User: The target is 50S ribosomal protein L29 from Candidatus Nomurabacteria, possibly just one domain: MKENNNIERNTNFDFKLPKSFKSTEDAEEFGKNATQKQIEVLKTRREQLLIEFQEEMKKSRNQKAANIATQAQFCREAFEAYEKKLKSIK

The starting antibody Fv, numbered sequentially along each chain: VH: EVHLVESGGALVKPGGSLKLSCAASGFTLSLYETSWVRQTPDKRLEWVATITEVLEIIYYPDSVKGQFTISRDNAKNTLYLQMSSLKSEDTAMYYCSIYYLSSGLYWGQGTSVTVSS VL: DVLMTQTPLSLPVSLGDQASISCKSSQSLLFGAFRNRLEWYLQKPGQSPKLLVYKVNNRESGVPDRFSGSGSGTDFTLKISRVEAEDLGTYYCFQDFFLPSAFGGGTKLEIK

In silico complex, binder last:
């Protein structure tokens, strides 16, 4: 009798992330439709952006730092939209 | 049911140390960015520490840098704030809070710290 | 660091009055493609602060429509069209875009 319950999935899981978000609405739409794995990868990306933000602030590169902070904040908006979707499912 | 319970607040003398705890239940603390926020007796709110969920990046405002240390024990589902060299201006109600669990900050009930001679 | 300045510090009212609370930031919260990430919280005695309004003008679930937020850039306002007893307490604005995050100094809404 061969085991038919192989729960290890095919390696086709979609880890595709946008390189950047264009707006709050773009981030929210992504978050509403995201998988848990996409959100986990996006959390890592946001934290990497926060490291870059700190480095640019130390160098007094305010405009570059602001662009990085904007992308990090859009990541937060995606997470928030994802969490709202989860709470609406019963 | 989601709960945050702060503890460890006490009356201490200037120069003293305290370790505050925030026990989380109903969710996994390490999935969220978490912070300590304090409310001074004049009702001002001040953010004092944050730790991120994945890389555990830590942020402090300049007012407490070098004085406070935030940490998290994932096995105990508990957030900590180690405070040293306490001064009278550190007298406050200390709350732990969670980003991303709701639309804004989700708060515990707080634990009281008084620094007095 | 971004400074958030609230006025007034104390706002005595009669029930049924309109109330208006101002919050000003030292830097514009309208920055690049990012939209004003400004929140309002109410703290009732003996409780932790609770979210009322997020992203300037979006009411949190369960918040009555007598609360409205407005503003952009550096100037933000919370209005209560008809104050009820349950609205009494201390109001805070909060920005969480620039690090470190910052609260306003608070406005105590109280009965005359």
């Amino acid at each position: 009798m061969k085991e038919n319950n192989n729960i290890e999935r095919n390696t086709n899981f979609d880890f595709k992330l946008p390189k950047s978000f264009k707006s709050t609405e773009d981030a929210e739409e992504f978050g509403k439709n995201a998988t848990q794995k996409q959100i986990e990868v996006l959390k890592t990306r946001r934290e990497q952006l926060l490291i870059e933000f700190q480095e640019e602030m130390k160098k007094s590169r305010n405009q570059k730092a602001a662009n990085i902070a904007t992308q990090a904040q859009f990541c937060r908006e995606a997470f928030e939209a994802y969490e709202k979707k989860l709470k609406s499912i019963k | 049911e989601v709960h945050l319970v702060e503890s460890g607040g006490a009356l201490v003398k200037p120069g003293g140390s305290l370790k505050l705890s925030c026990a989380a239940s109903g969710f996994t603390l390490s999935l969220y960015e978490t912070s300590w926020v304090r409310q001074t007796p004049d009702k001002r709110l001040e953010w004092v520490a944050t730790i991120t969920e994945v890389l555990e990046i830590i942020y402090y405002p300049d007012s407490v840098k070098g004085q406070f240390t935030i940490s998290r024990d994932n096995a105990k589902n508990t957030l900590y704030l180690q405070m040293s060299s306490l001064k009278s201006e550190d007298t406050a109600m200390y709350y732990c809070s969670i980003y991303y669990l709701s639309s804004g900050l989700y708060w515990g009930q707080g634990t009281s710290v008084t620094v007095s001679s | 660091d971004v400074l958030m300045t609230q006025t007034p510090l104390s706002l005595p009212v009669s029930l049924g009055d309109q109330a208006s609370i101002s919050c000003k930031s030292s830097q514009s919260l309208l920055f690049g493609a990012f939209r004003n990430r400004l929140e309002w919280y109410l703290q009732k005695p003996g409780q932790s602060p609770k979210l009322l309004v997020y992203k300037v003008n979006n009411r949190e679930s369960g918040v009555p429509d007598r609360f409205s937020g407005s503003g952009s850039g550096t100037d933000f306002t919370l209005k209560i069209s008809r104050v009820e007893a349950e609205d009494l307490g201390t109001y805070y604005c909060f920005q969480d875009f620039f690090l470190p995050s910052a609260f306003g100094g608070g406005t105590k809404l109280e009965i005359k």

Expert: Every structure and binding outcome here is a prediction, with nothing measured.

User: The first mutant has VH Y32->F, VH L55->R, VL F34->W and VL K55->N. In the parent sequence, VH Y32 grazes target E83, VH L55 holds E47, VL F34 rests against T70, Q73 and F74, and VL K55 pairs with E28. What happens?

Expert: Predicted binding is weaker. The mutant cannot be placed reliably, so its contacts are unknown. Losing the salt bridge to target E28 may contribute.

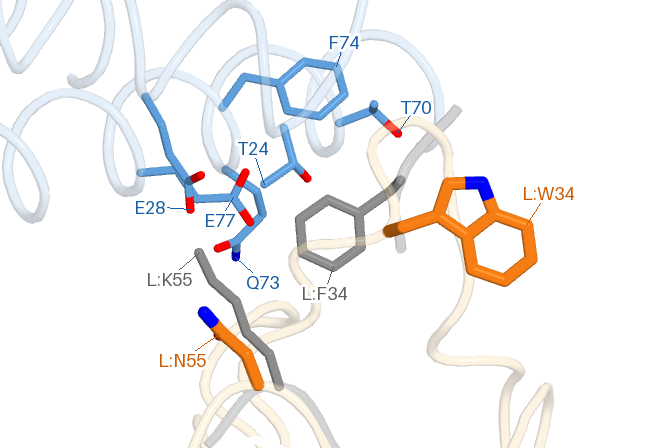
VL F34->W and VL K55->N overlaid on the parent pose near target E28 and F74, with old side chains gray, new ones orange and target residues blue. Each close-up shows one of several predicted models, with close polar atoms joined by dashes; only those that persist from model to model count as bonds in the text.

User: What about VL R35->L, R37->S and K55->P? VL R35 brushes target T24, while VL R37 and K55 form salt bridges, to E77 and E80 and to E28 respectively.

Expert: The calculation disfavors this, and the binding mode is uncertain. Stripping positive charge from beside target glutamates is a plausible cost.

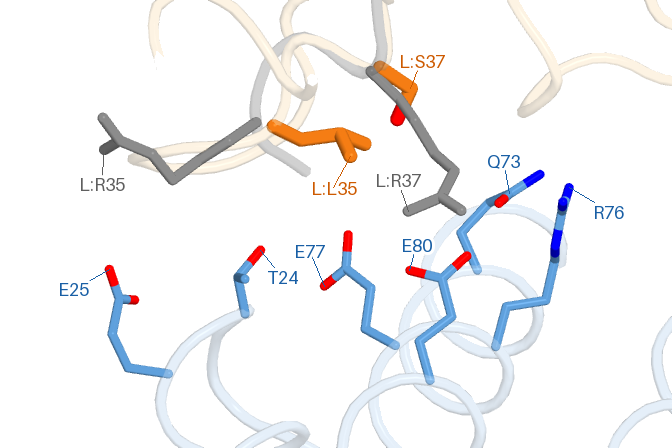
VL R37->S and VL R35->L overlaid on the parent pose near target T24, E77 and E80.

User: Next are VH E33->V, E56->S, Y59->Q and S103->A. The old residues respectively pair with target R46, skim E47, lean on Q54 and make no lasting contact.

Expert: This is expected to be a weaker binder. No dependable structure emerges, though valine could not keep the salt bridge to target R46.

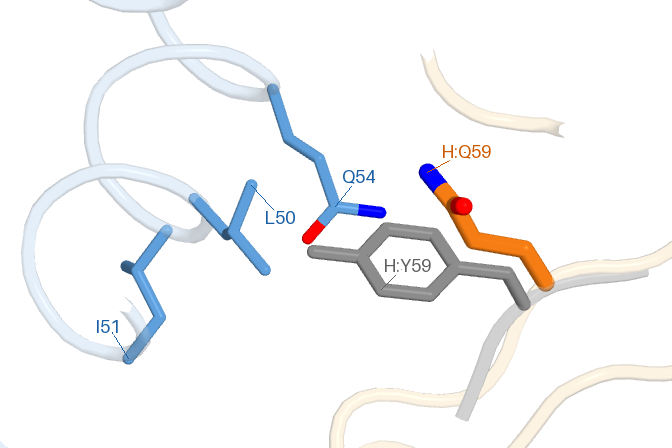
VH Y59->Q overlaid on the parent pose near target I51 and Q54.

User: And VH L31->Q, V54->K and L101->T with VL K55->N? Their original backbones in VH hydrogen-bond to target K43, E47 and K87 respectively. VH V54 also lies against K43 and E47, and VL K55 pairs with E28.

Expert: The combination is predicted to weaken binding. Its placement is unresolved, leaving the cause open, although it shares VL K55->N with the first mutant.

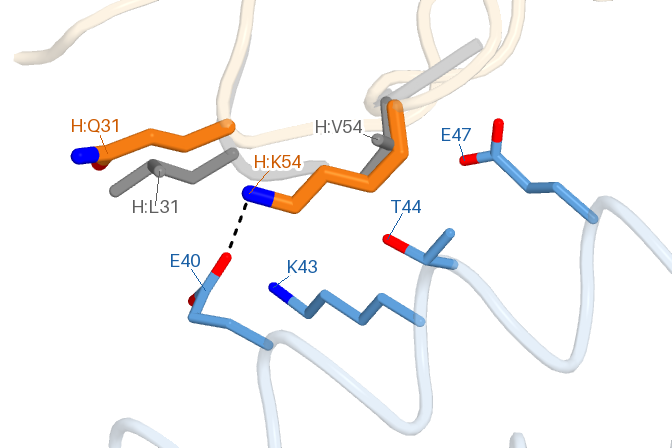
VH V54->K and VH L31->Q beside target E40, K43 and E47.

User: Take VH L31->D, VH L101->D and VL R37->K. The leucine backbones bond to target K43 and K87, and the arginine to E77 and E80.

Expert: Predicted binding weakens, with no trustworthy geometry. The aspartates might be repelled by glutamates near those target lysines.

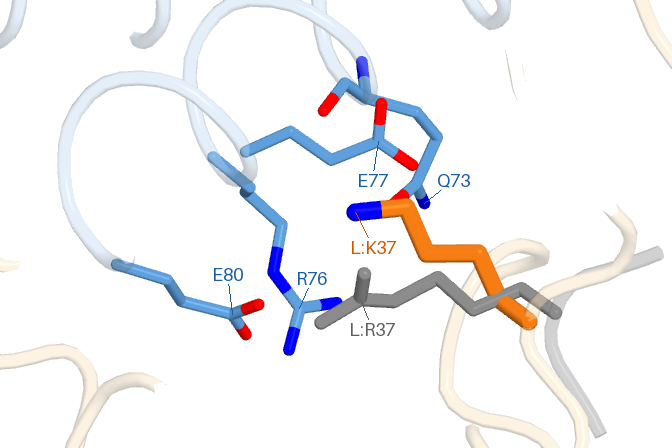
VL R37->K overlaid on the parent pose near target R76, E77 and E80.

User: How about VH S103->Q, VL F34->Y and VL D96->R? The serine has no stable partner, the phenylalanine covers target T70, Q73 and F74, and the aspartate bonds to Q73 and R76.

Expert: It is disfavored by the calculation. The contacts are unclear, but reversing the charge opposite target R76 probably turns a salt bridge into repulsion.

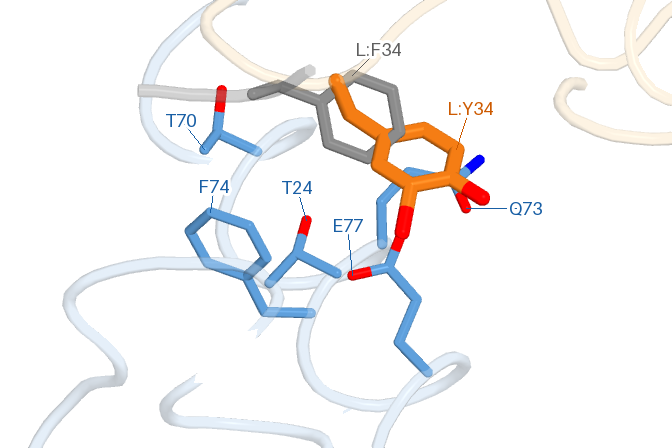
VL F34->Y beside target T70, Q73 and F74.

User: VH Y99->I, VH Y100->L and VL D96->H all involve target R76, which the old residues respectively graze, hydrogen-bond and pair with by charge. How do they fare?

Expert: Weaker binding is predicted, without a settled arrangement. Losing both a hydroxyl and a carboxylate may leave target R76 poorly partnered.

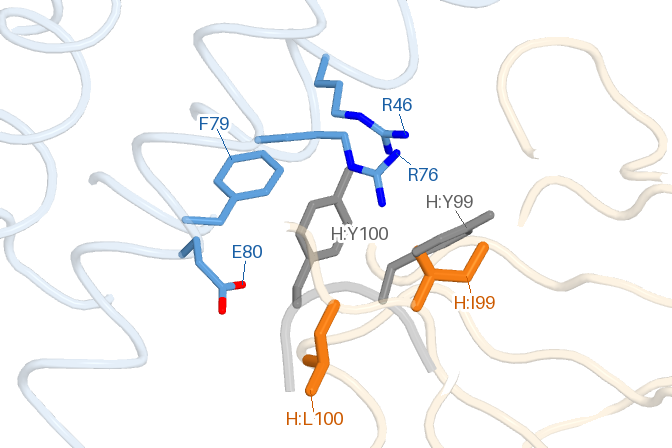
VH Y100->L and VH Y99->I beside target R46 and R76.

User: Now VH L31->V, VH E53->A, VL F31->Y and VL R35->G. The VH pair contacts target K43, with VH E53 forming a salt bridge there but sitting near E47. VL F31 touches A66, and VL R35 brushes T24.

Expert: A weaker binder is expected. The modelled complex is too uncertain to say which change matters.

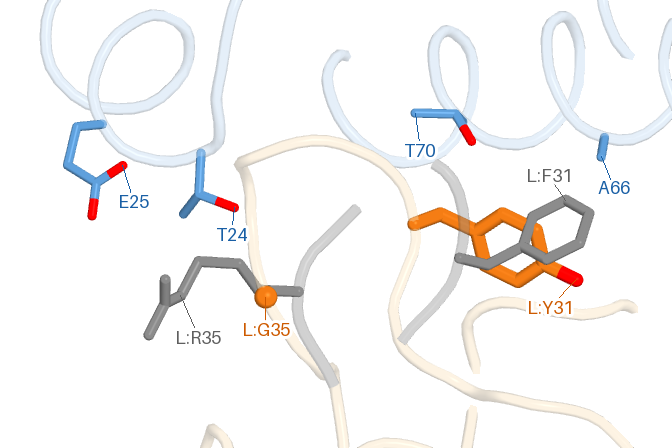
VL F31->Y and VL R35->G overlaid on the parent pose near target T24 and A66.

User: What of VH T52->N, VH S102->D and VL A33->V? The threonine hydrogen-bonds to and lies against target E47, the serine skims K87, and the alanine has no regular contact.

Expert: Predicted binding is much weaker. No credible placement is found, but disturbing the close fit around target E47 is one possibility.

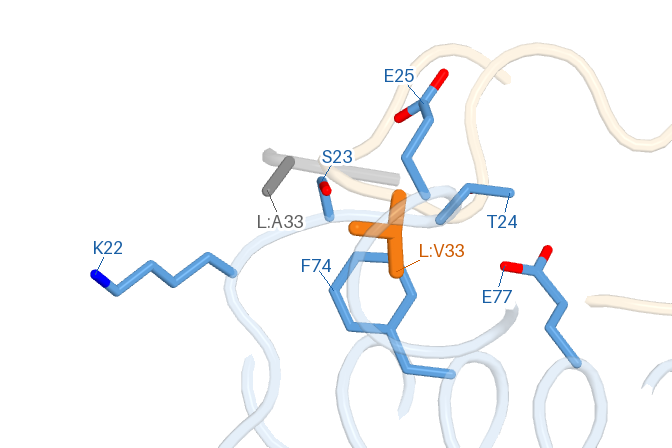
VL A33->V overlaid on the parent pose near target T24 and F74.

User: Consider VH E33->D, VL D96->L and VL F97->N. The acids pair with target R46 and R76 respectively, and the ring rests on A69 and Q73.

Expert: The calculation strongly disfavors this. Although the structure is doubtful, shortening one acid and removing the other could compromise both salt bridges.

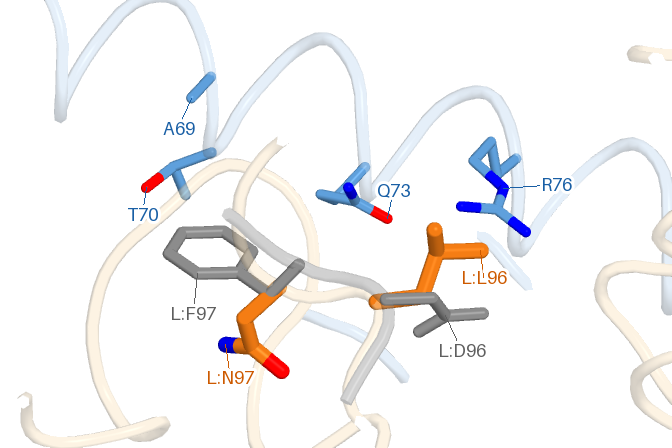
VL F97->N and VL D96->L overlaid on the parent pose near target Q73 and R76.

User: And VH Y32->E, L55->G and Y59->F? The old side chains respectively graze target E83, cover E47 and lean on Q54.

Expert: These are predicted to weaken binding greatly, and the orientation is undetermined. Glycine gives up packing, while the new glutamate may repel target E83.

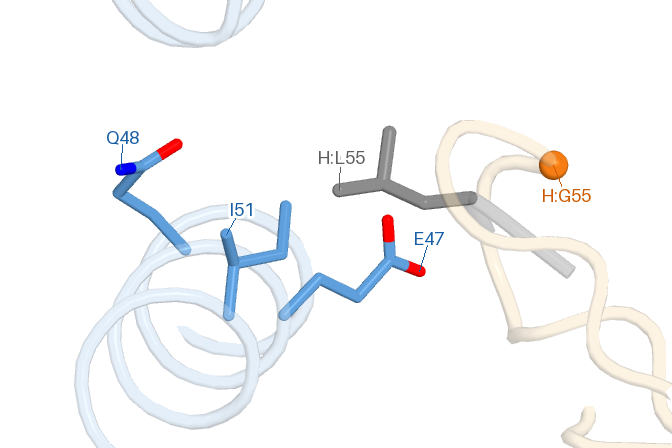
VH L55->G beside target E47, Q48 and I51.

User: Next come VH E53->S, VH L101->Y and VL F34->L. The glutamate pairs with target K43 but sits near E47, the leucine backbone bonds to K87, and the phenylalanine covers T70, Q73 and F74.

Expert: Predicted binding is much stronger, and this mutant becomes the parent sequence. VH Y101 lies across target R76, F79, E80 and E83, and both its backbone and that of VH S102 bond to E83. VH S53 keeps a backbone bond to E47 without the like charge, while VL L34 touches Q73.

Broader packing and reduced repulsion probably outweigh the lost K43 salt bridge. No change is isolated, though, and the mutant containing VH E53->A shows that removing this charge does not guarantee a gain.

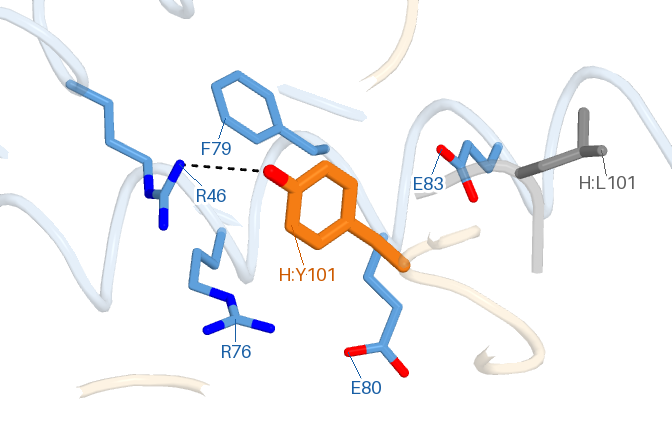
VH L101->Y beside target R76, F79, E80 and E83, with the old binder overlaid on the new pose.

User: From that parent sequence, what about VH T52->Y, VH I57->R, VL A33->N and VL R35->Y? The threonine hydrogen-bonds to target E47, the isoleucine touches E47 and I51, the alanine backbone bonds to T70, and the arginine bonds to T24.

Expert: This is expected to be a weaker binder. VH Y52 still touches target E47 but loses the hydrogen bond, and VH R57 retains only I51. The new VL residues make just glancing contacts. Lost hydrogen bonds may explain it, despite a new one from VH S53 to E47.

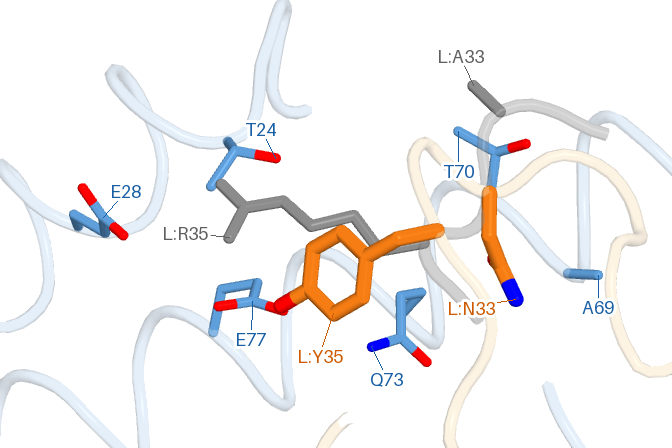
VL R35->Y and VL A33->N beside target T24, T70 and Q73.

User: Suppose VH T52->Y comes with VH L31->D, VL A33->L and VL R35->G. The parent residues hydrogen-bond to target E47, K43, T70 and T24 respectively.

Expert: Far weaker binding is predicted. VH D31 keeps its backbone bond but sits near the like charge of target E40. VH Y52 and VL L33 pack without their predecessors' hydrogen bonds, VL G35 loses contact, and the salt bridge from VL K55 to E80 disappears. Repulsion probably compounds these polar losses.

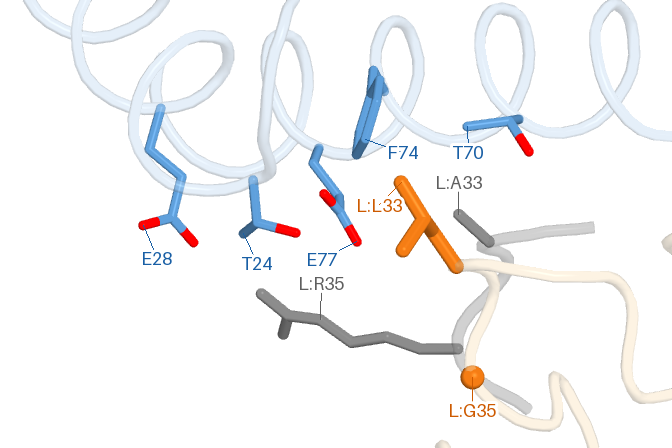
VL A33->L and VL R35->G beside target T24, T70 and F74.

User: How about VH L31->Q, V54->R and E56->G with VL L30->I? The VH leucine backbone bonds to target K43, the valine touches K43 and T44 and bonds to E47, the glutamate skims E47, and the VL leucine has no steady partner.

Expert: The calculation favors this, making it the parent sequence. VH R54 stretches along target E40, K43, T44 and E47, and VH L55 gains T44. The other changed positions keep much the same contacts.

Added packing and a more positive loop plausibly suit this acidic patch. Still, VH L31->Q and V54->K appeared together in a disfavored mutant, so the accompanying changes or arginine's shape may matter.

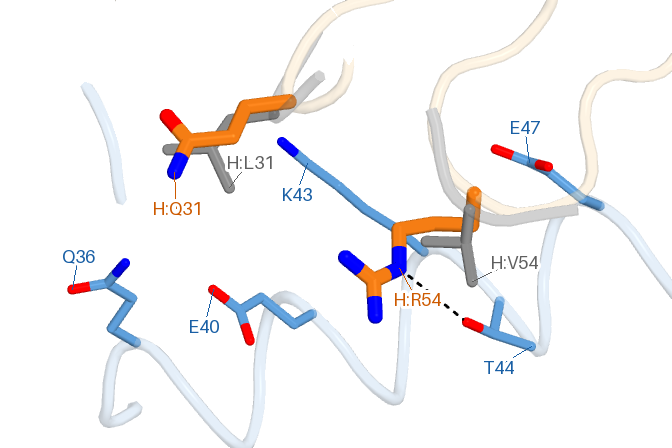
VH V54->R and VH L31->Q beside target E40, K43, T44 and E47.

User: Now VH I57->A, VH Y99->E and VL A33->V. The isoleucine touches target E47 and I51, the tyrosine hydrogen-bonds to R76, and the alanine backbone bonds to T70.

Expert: Predicted binding is weaker. VH E99 forms a salt bridge with target R76, but VH A57 and VL V33 lose their contacts, and VL D96 loses its backbone bond to R76. The new charge pair apparently cannot compensate.

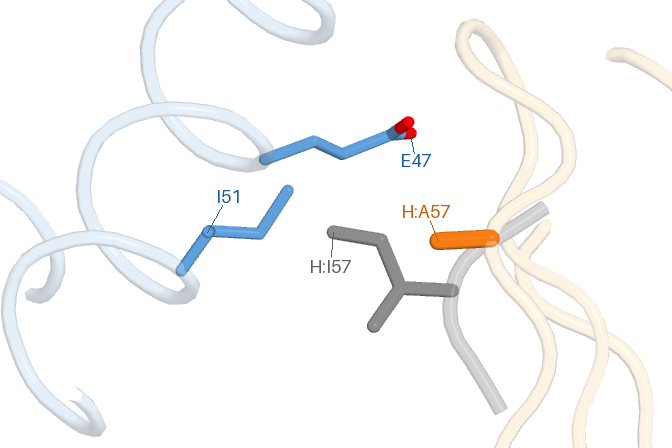
VH I57->A beside target E47 and I51.

User: What about VH L55->N, VH Y99->F, VL L34->W and VL R35->Y? The VH leucine covers target T44, E47 and Q48, the tyrosine bonds to R76, the VL leucine covers A69, T70 and Q73, and the arginine now lacks a stable partner.

Expert: A much weaker binder is expected. VH N55 keeps only a backbone bond to target E47, VH F99 touches R76 without hydrogen bonding, VL W34 contacts just Q73, and VL Y35 finds no partner. VH R54 gains a salt bridge to E40 but leaves T44. Both leucines likely fit the helical surface better than their replacements.

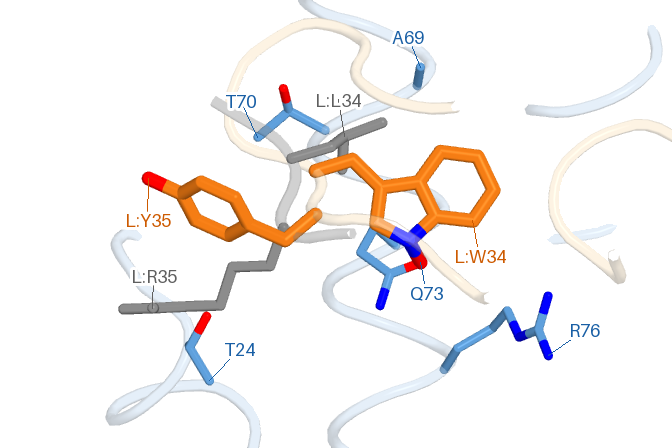
VL L34->W and VL R35->Y beside target A69, T70 and Q73.

User: And VH Y99->E, VH S102->Y and VL A33->V? The tyrosine hydrogen-bonds to target R76, the serine to E83 and K87, and the alanine backbone to T70.

Expert: This is predicted to weaken binding. VH E99 again pairs with target R76. VH Y102 lies against E80, K84 and K87 but loses serine's side-chain bonds, and VL V33 trades the T70 bond for contact with F74. Extra bulk seems a poor substitute for those hydrogen bonds.

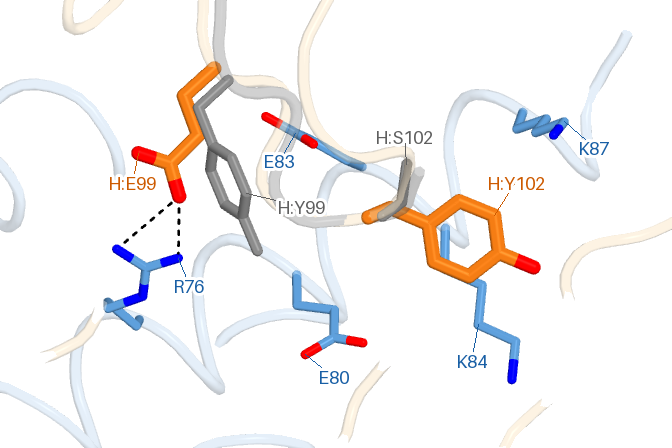
VH S102->Y and VH Y99->E beside target R76, E83 and K87.

User: Which design is best overall?

Expert: It carries VH L31->Q, E53->S, V54->R, E56->G and L101->Y, plus VL L30->I and F34->L. Its predicted binding is much stronger than the starting design's, with moderate confidence in the interface.

Its sequence is: VH: EVHLVESGGALVKPGGSLKLSCAASGFTLSQYETSWVRQTPDKRLEWVATITSRLGIIYYPDSVKGQFTISRDNAKNTLYLQMSSLKSEDTAMYYCSIYYYSSGLYWGQGTSVTVSS VL: DVLMTQTPLSLPVSLGDQASISCKSSQSLIFGALRNRLEWYLQKPGQSPKLLVYKVNNRESGVPDRFSGSGSGTDFTLKISRVEAEDLGTYYCFQDFFLPSAFGGGTKLEIK

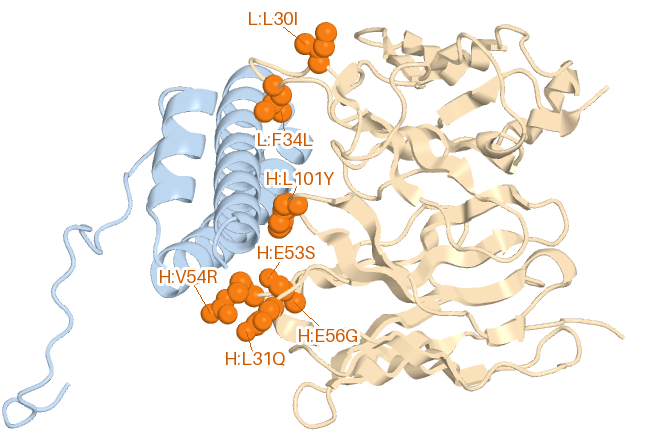
The whole final complex, with the target pale blue, the binder pale orange and side chains differing from the start as orange spheres.

User: What does this target want from a binder?

Expert: The predictions favor surrounding target E47 with small hydroxyl residues at VH 52 and 53, arginine at VH 54, and aliphatic side chains at VH 55 and 57. Around target R76 to K87, they favor tyrosines at VH 99 and 101, serine at VH 102 and aspartate at VL 96, with positive VL R37 and K55 facing E77 and E80. VL F31, A33 and L34 supply a compact nonpolar surface, mainly for target A65 to Q73.

They argue against acids near target E40, removing R76's partners, trimming VH 55 or 57, and enlarging VH 52, VL 33 or VL 34. Every mutant combines several changes, so each preference remains an inference.